Biochemist: The target is CynR, a helix-turn-helix transcriptional regulator from Silicimonas sp., possibly just one domain. Our nanobody meets its N-terminus and a largely hydrophobic patch of helices and loops.

Target: MNPLTMKHLRYFEALARLGHFGRAAEDCAITQPALSMQIRELEEIVGAPLVERAARQIRLTALGEDFAARARDPARGRRAG

Starting nanobody: EVQLVESGGGLVQPGGSLRLSCVGSGRDIGDYYMGWYRQAPGQEPEFLARILGPDLSLYADSVKGRFTISRDLAKSTVYLQMDYLKPEDTAVYYCNAIGRGRSGTAWGQGTQVTVSS

This is the structural model for those sequences.
């Protein structure tokens, strides 16, 4: 399992902001399958779902919403070395 | 592989508090993303909390504001402080470790928490 990276945070933040895998992938300059794989990896690291994929429209889980807020505010959610 | 042993469970009245401990051995718990889950009989395991970094911890909505995950790396221990306990918090609580850059997941044996009058 790959460790948590800034790439995971950046990609998830884009997905949360844009609400659409295709638009988020375009914003991040990667393919939609690559974005989906990175989000899946992030969910394995967290140990719980962050995205509800059952509906036509992408929705975050409650945990996903909390994680997105923390990824959006690095001064509050992280200490950079 | 890391071995995890939980302790601190017990019987507590509604509104009470407990602190669970999870001692890791065999490997440095700093190489893992440490977390807590719980499972009531006949239900799927429920995610509670995960430490992802020094100032990054996530909590399930059901426990946010009442439970706090923390760790002491020198003692090889992860904690779950549980406040304002409710009967619905009754479950077996499991410590969990997810490897950082390593494959594999480890689980403790679980510790029972019962919240009852």
């Amino acid at each position: 399992m790959n460790p948590l990276t800034m790439k995971h945070l950046r990609y998830f933040e884009a997905l949360a902001r844009l609400g659409h895998f295709g638009r988020a992938a375009e914003d991040c300059a990667i393919t939609q399958p690559a974005l989906s794989m990175q989000i899946r990896e992030l969910e394995e690291i967290v140990g719980a779902p962050l995205v509800e994929r059952a509906a036509r429209q992408i929705r975050l889980t409650a945990l996903g919403e909390d994680f997105a807020a923390r990824a959006r505010d690095p001064a509050r959610g992280r200490r950079a070395g | 592989e890391v071995q995890l042993v939980e302790s601190g469970g017990g019987l507590v009245q509604p509104g009470g508090s407990l602190r669970l401990s999870c001692v890791g051995s065999g490997r440095d718990i700093g190489d893992y993303y440490m977390g807590w889950y719980r499972q009531a009989p006949g239900q799927e395991p429920e995610f509670l909390a995960r430490i992802l970094g020094p100032d990054l911890s996530l909590y399930a909505d059901s426990v946010k504001g009442r439970f706090t995950i923390s760790r002491d790396l020198a003692k090889s221990t992860v904690y779950l402080q549980m406040d304002y306990l409710k009967p619905e918090d009754t479950a077996v609580y499991y410590c969990n470790a997810i490897g950082r850059g390593r494959s594999g997941t480890a689980w403790g044996q679980g510790t029972q928490v019962t919240v009852s009058s």

Structural biologist: All structures and binding effects here are computed, not measured. Numbering is sequential along each chain, not an antibody scheme. Each step modifies the best design so far, the parent sequence.

Biochemist: Up, down or flat: how do glutamate in place of the binder's Gly99 and serine in place of Arg102 affect binding?

Structural biologist: Down, by prediction. Both original CDR3 residues only graze target Met1, and the variant cannot be placed reliably, so contacts don't explain it.

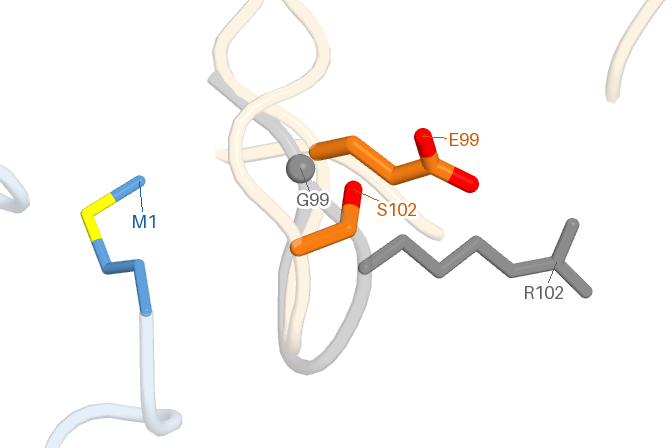
Glu99 and Ser102 near target Met1, with old side chains gray, new ones orange and target residues blue. Only one of the repeated predictions is pictured each time, with dashes for its possible hydrogen bonds; the text counts only contacts that most of the models share.

Biochemist: Do valine in place of Leu58 and asparagine in place of Arg102 make it stick better?

Structural biologist: No, predicted binding worsens. Leu58, in CDR2, rests against target Val46, Leu63 and Phe67. Shorter valine may not reach them, though the pose is uncertain and either substitution could matter.

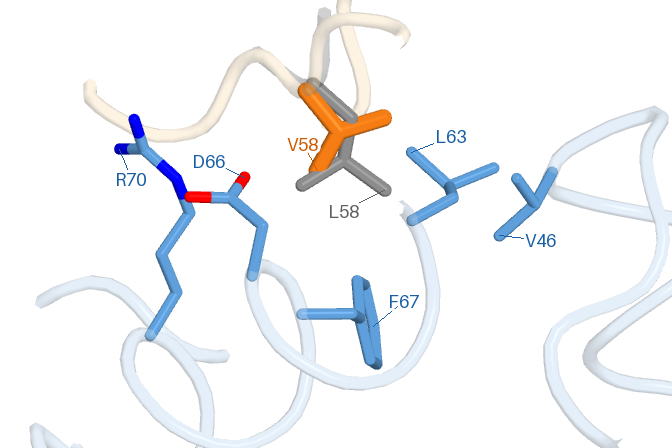
Valine at 58 with target Val46, Leu63 and Phe67.

Biochemist: Which way do arginine in place of Leu58 and lysine in place of Arg102 push binding?

Structural biologist: Sharply downward in the model, with no dependable pose. Lysine keeps the charge at 102, whereas arginine brings one to a greasy patch.

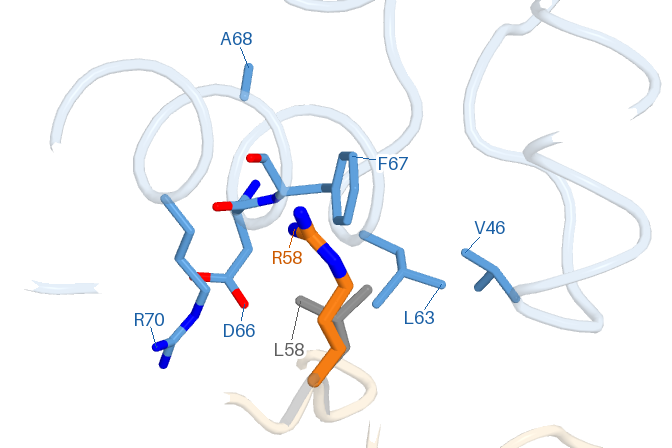
Arginine at 58, overlaid on the parent pose, with target Val46, Leu63 and Phe67.

Biochemist: Explain what tyrosine in place of Leu52 and leucine in place of Ile98 do.

Structural biologist: They severely impair predicted binding. Leu52 nestles against target Leu4, Val46 and Phe67, and Ile98 against Met1. Tyrosine might crowd that space, but the new geometry is unresolved.

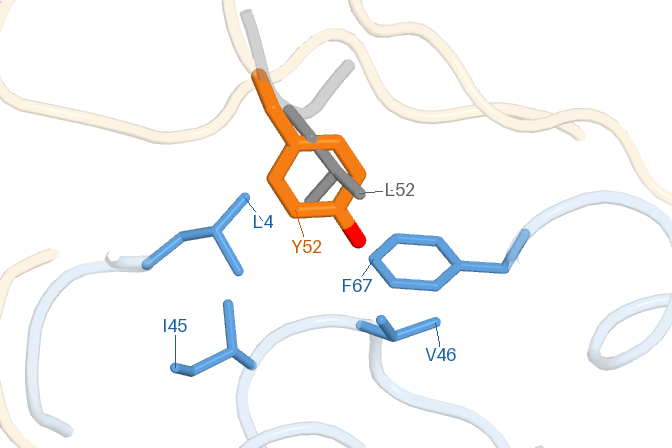
Tyrosine at 52 with target Leu4, Val46 and Phe67.

Biochemist: Do leucine in place of Tyr33 and leucine in place of Ser57 weaken binding?

Structural biologist: Yes, greatly, says the prediction, and no clear pose emerges. Ser57 merely brushes target Arg70. Tyr33, in CDR1, leans on target Ile45 and hydrogen-bonds to Leu4's backbone, a bond leucine's side chain cannot make.

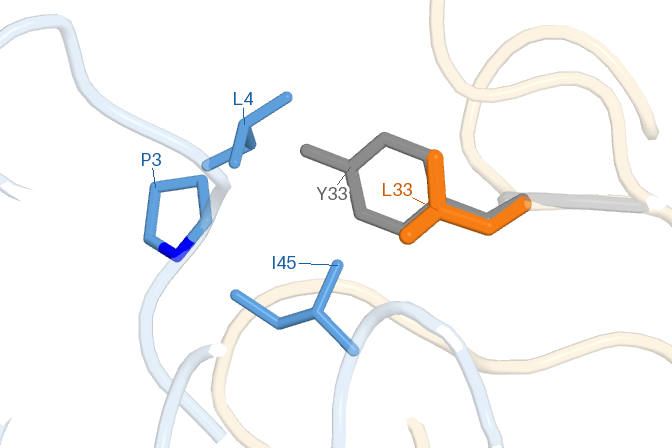
Leucine at 33, overlaid on the parent pose, with target Pro3, Leu4 and Ile45.

Biochemist: Up, down or flat for glycine in place of Asp55 and phenylalanine in place of Leu58?

Structural biologist: Far down, as modelled, with placement uncertain. Asp55 only skims target Arg70. Glycine may loosen the loop, or phenylalanine may overfill leucine's space.

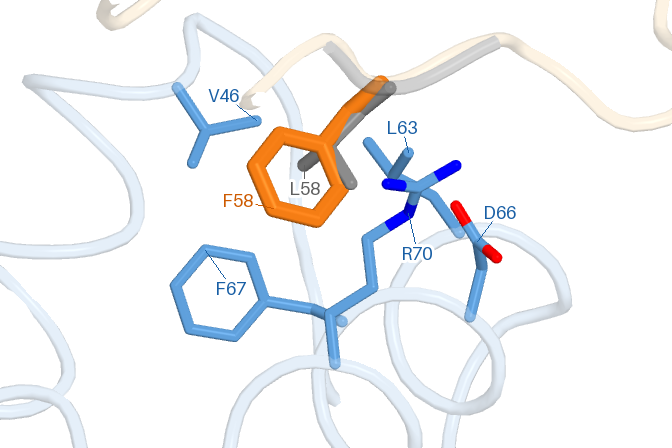
Phenylalanine at 58 with target Val46, Leu63 and Phe67.

Biochemist: Does it hold better with leucine in place of Asp55 and isoleucine in place of Leu58?

Structural biologist: No, computed binding is much worse, again without a trustworthy pose. Isoleucine branches differently and may fit poorly, but the charge near target Arg70 also disappears.

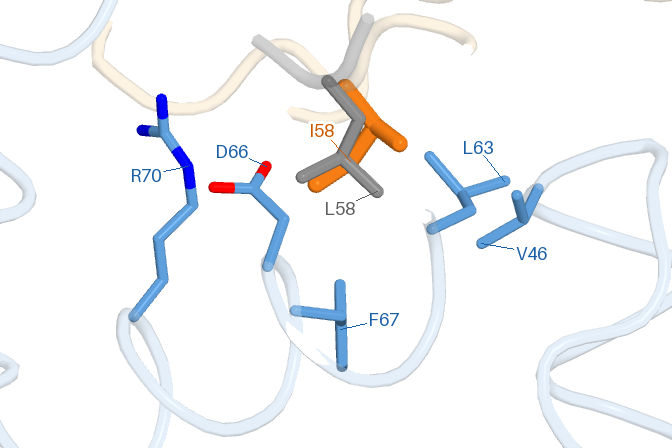
Isoleucine at 58 with target Val46, Leu63 and Phe67.

Biochemist: Where do aspartate in place of Tyr33 and leucine in place of Ile98 send binding?

Structural biologist: Steeply downward, by prediction. Short, charged aspartate seems a poor substitute for a ring against target Ile45, though the pose is doubtful and position 98 may contribute.

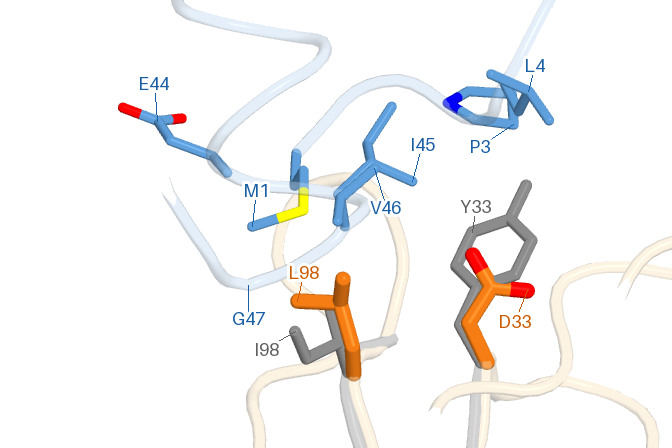
Asp33 and Leu98, overlaid on the parent pose, with target Met1, Leu4 and Ile45.

Biochemist: Explain the effect of leucine in place of Tyr33 and aspartate in place of Leu56.

Structural biologist: They badly impair modelled binding, leaving no settled pose. Tyrosine's hydroxyl goes, as does the nonpolar surface Leu56 lays against target Arg70. Either could matter.

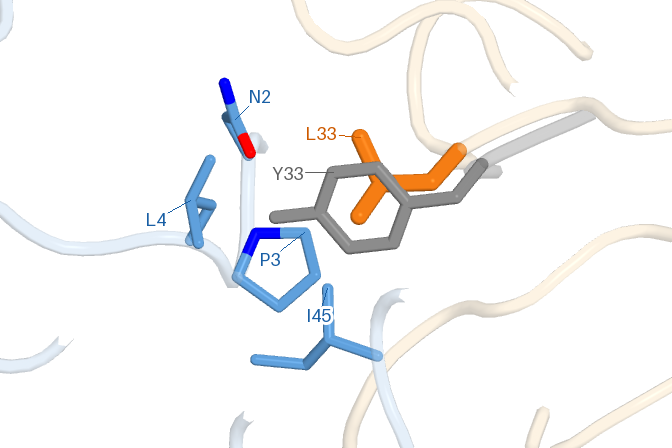
Leucine at 33 with target Pro3, Leu4 and Ile45.

Biochemist: Does arginine in place of Leu58, alone, weaken binding?

Structural biologist: Yes, the predicted loss is large, so this substitution suffices by itself. The pose is unreliable, but burying a charge against target Val46, Leu63 and Phe67 is probably costly.

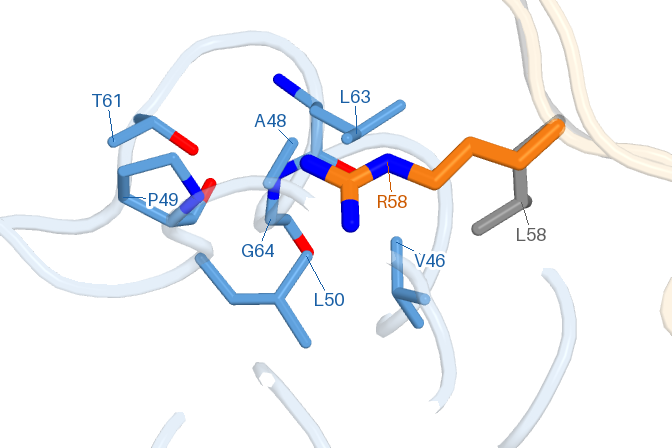
Arginine at 58, overlaid on the parent pose, with target Val46, Ala48 and Leu63.

Biochemist: Up, down or flat for isoleucine in place of Tyr59 and tryptophan in place of Arg102?

Structural biologist: Far down in the calculation, with no convincing placement. Tyr59 only grazes target Leu63 and Asp66, and Arg102 is similarly peripheral, so contacts offer no explanation.

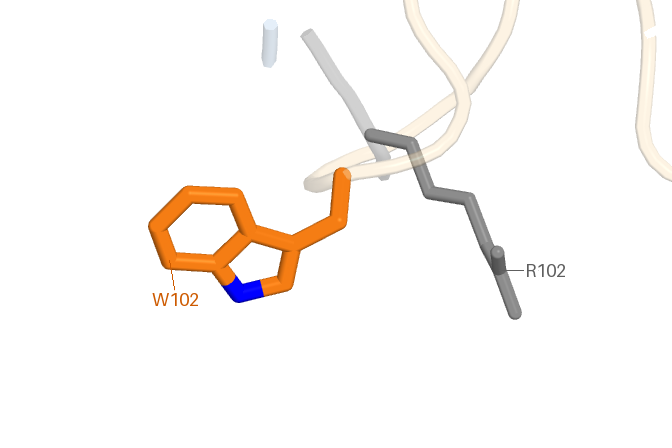
Tryptophan at 102, overlaid on the parent pose, with no target residue close enough to draw.

Biochemist: Does glutamine in place of Arg102 make it stick better?

Structural biologist: No, predicted binding stays roughly where it was. Both residues just brush target Met1, so this charge seems dispensable. The starting design remains the parent sequence.

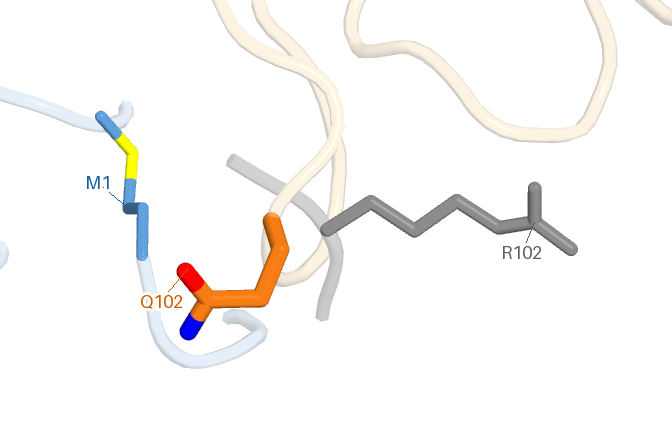
Glutamine at 102 with target Met1.

Biochemist: In which direction do methionine in place of Gly53 and lysine in place of Ile98 push binding?

Structural biologist: Upward, by prediction, and both carry forward. Glycine had no steady contact, whereas methionine reaches target Leu4. Lysine keeps isoleucine's contact with target Met1 and adds a hydrogen bond to Glu44's backbone. Binder Tyr33 also gains target Met1, and Phe47 gains Val46. Either substitution could drive the improvement.

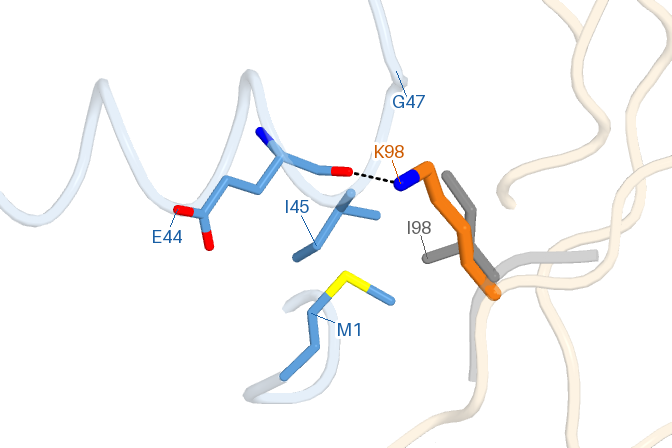
Lysine at 98 with target Met1, Glu44, Ile45 and Gly47.

Biochemist: Explain what phenylalanine in place of Leu56 does.

Structural biologist: It enhances computed binding and joins the parent sequence. Leucine lay against target Arg70 and Arg76; phenylalanine meets Phe67 and Arg70, while binder Leu58 picks up target Asp66. A flat ring plausibly suits both an aromatic neighbour and an arginine.

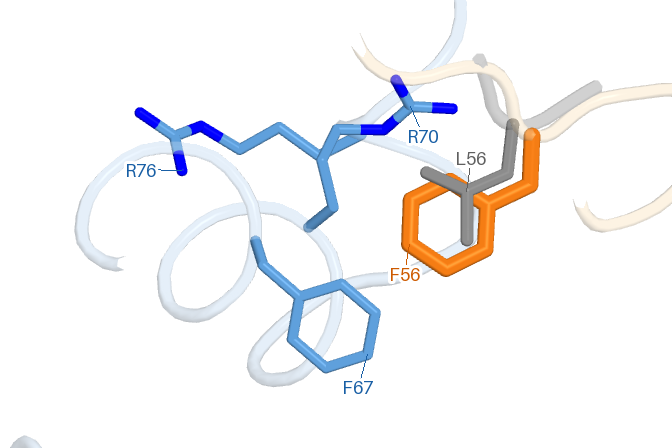
Phenylalanine at 56 with target Phe67, Arg70 and Arg76.

Biochemist: Do serine in place of Phe56 and phenylalanine in place of Gly101 weaken binding?

Structural biologist: Yes, heavily, in the model. Serine loses target Phe67 and hardly reaches Arg70. Gly101's backbone hydrogen bond with target Met1 disappears, and the new ring only skims Pro3. Binder Ser103 bonds to Met1's backbone instead, but Tyr33, Arg50 and Leu58 lose contacts.

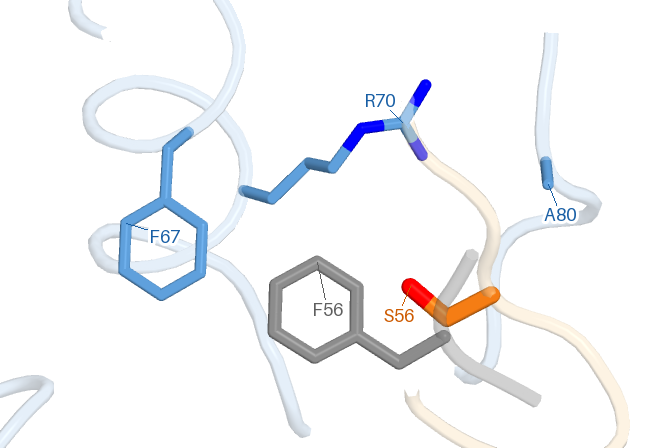
Serine at 56 with target Phe67, Arg70 and Ala80.

Biochemist: Up, down or flat for isoleucine in place of Phe56 and valine in place of Gly101?

Structural biologist: Far down, by prediction. Isoleucine is hydrophobic yet also loses target Phe67 and just grazes Arg70. Valine makes no steady contact, and binder Lys98 leaves target Met1. Glycine may permit the backbone's close approach, though both substitutions are suspects.

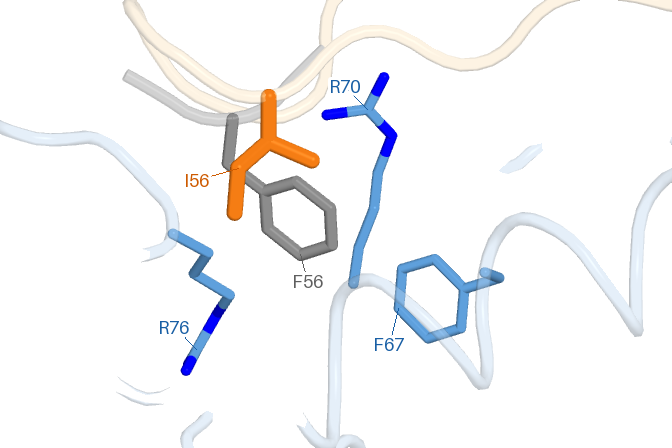
Isoleucine at 56 with target Phe67, Arg70 and Arg76.

Biochemist: Do phenylalanine in place of Tyr59 and lysine in place of Arg100 help it stick?

Structural biologist: Yes, modelled binding improves, and both are kept. Before and after, 59 only brushes target Leu63 and Asp66, and 100 brushes Met1. Binder Met53 gains target Leu9, but Leu58 loses Leu63, and binder Asp61 nears the like-charged Asp66. These contacts don't clearly explain the gain.

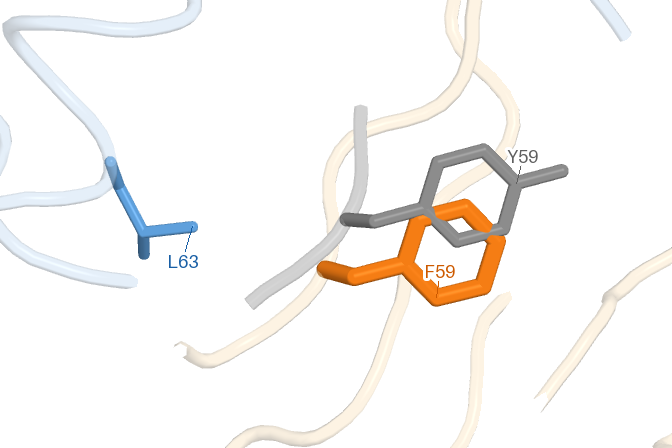
Phenylalanine at 59 with target Leu63.

Biochemist: Which way does isoleucine in place of Tyr33 push binding?

Structural biologist: Sharply downward, as computed. Isoleucine keeps target Ile45 and meets Asn2 and Pro3, but loses Leu4 and its hydrogen bond. Binder Lys98 and Gly101 release target Met1, and new bonds from Asp31 and position 52 don't compensate. Tyrosine apparently holds the target's N-terminus in position.

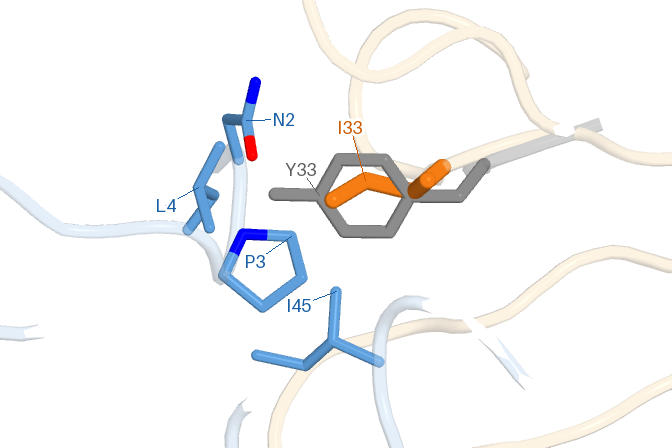
Isoleucine at 33 with target Asn2, Pro3, Leu4 and Ile45.

Biochemist: Which design is best overall?

Structural biologist: The one carrying Met53, Phe56, Phe59, Lys98 and Lys100. It is predicted to bind far better than the start, with a confidently modelled interface.

Final nanobody: EVQLVESGGGLVQPGGSLRLSCVGSGRDIGDYYMGWYRQAPGQEPEFLARILMPDFSLFADSVKGRFTISRDLAKSTVYLQMDYLKPEDTAVYYCNAKGKGRSGTAWGQGTQVTVSS

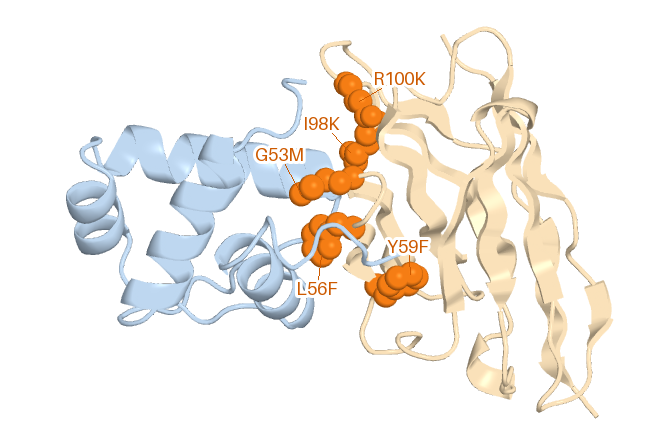
The final complex, target pale blue and binder pale orange, with side chains that differ from the start as orange spheres.

Biochemist: What does this target want from a binder?

Structural biologist: The predictions favor hydrophobic cover for target Val46 and Phe67, from leucines at binder 52 and 58, flanked by Phe47 and an aromatic ring at 56. Flexible methionine at 53 reaches target Leu4 and Leu9, though its benefit is not separated from Lys98's.

They also favor hydrogen bonds to the target's backbone: binder Tyr33 to Leu4, Tyr37 to Gly47, Arg50 to Val46, Lys98 to Glu44 and Gly101 to Met1. Binder Asp55 and Lys64 add salt bridges to target Arg70 and Asp66, respectively.

They disfavor arginine at 58 and isoleucine at 33 most clearly. On weaker evidence from paired substitutions, avoid other replacements at those positions, tyrosine at 52, serine, aspartate or isoleucine at 56, and bulk at 101.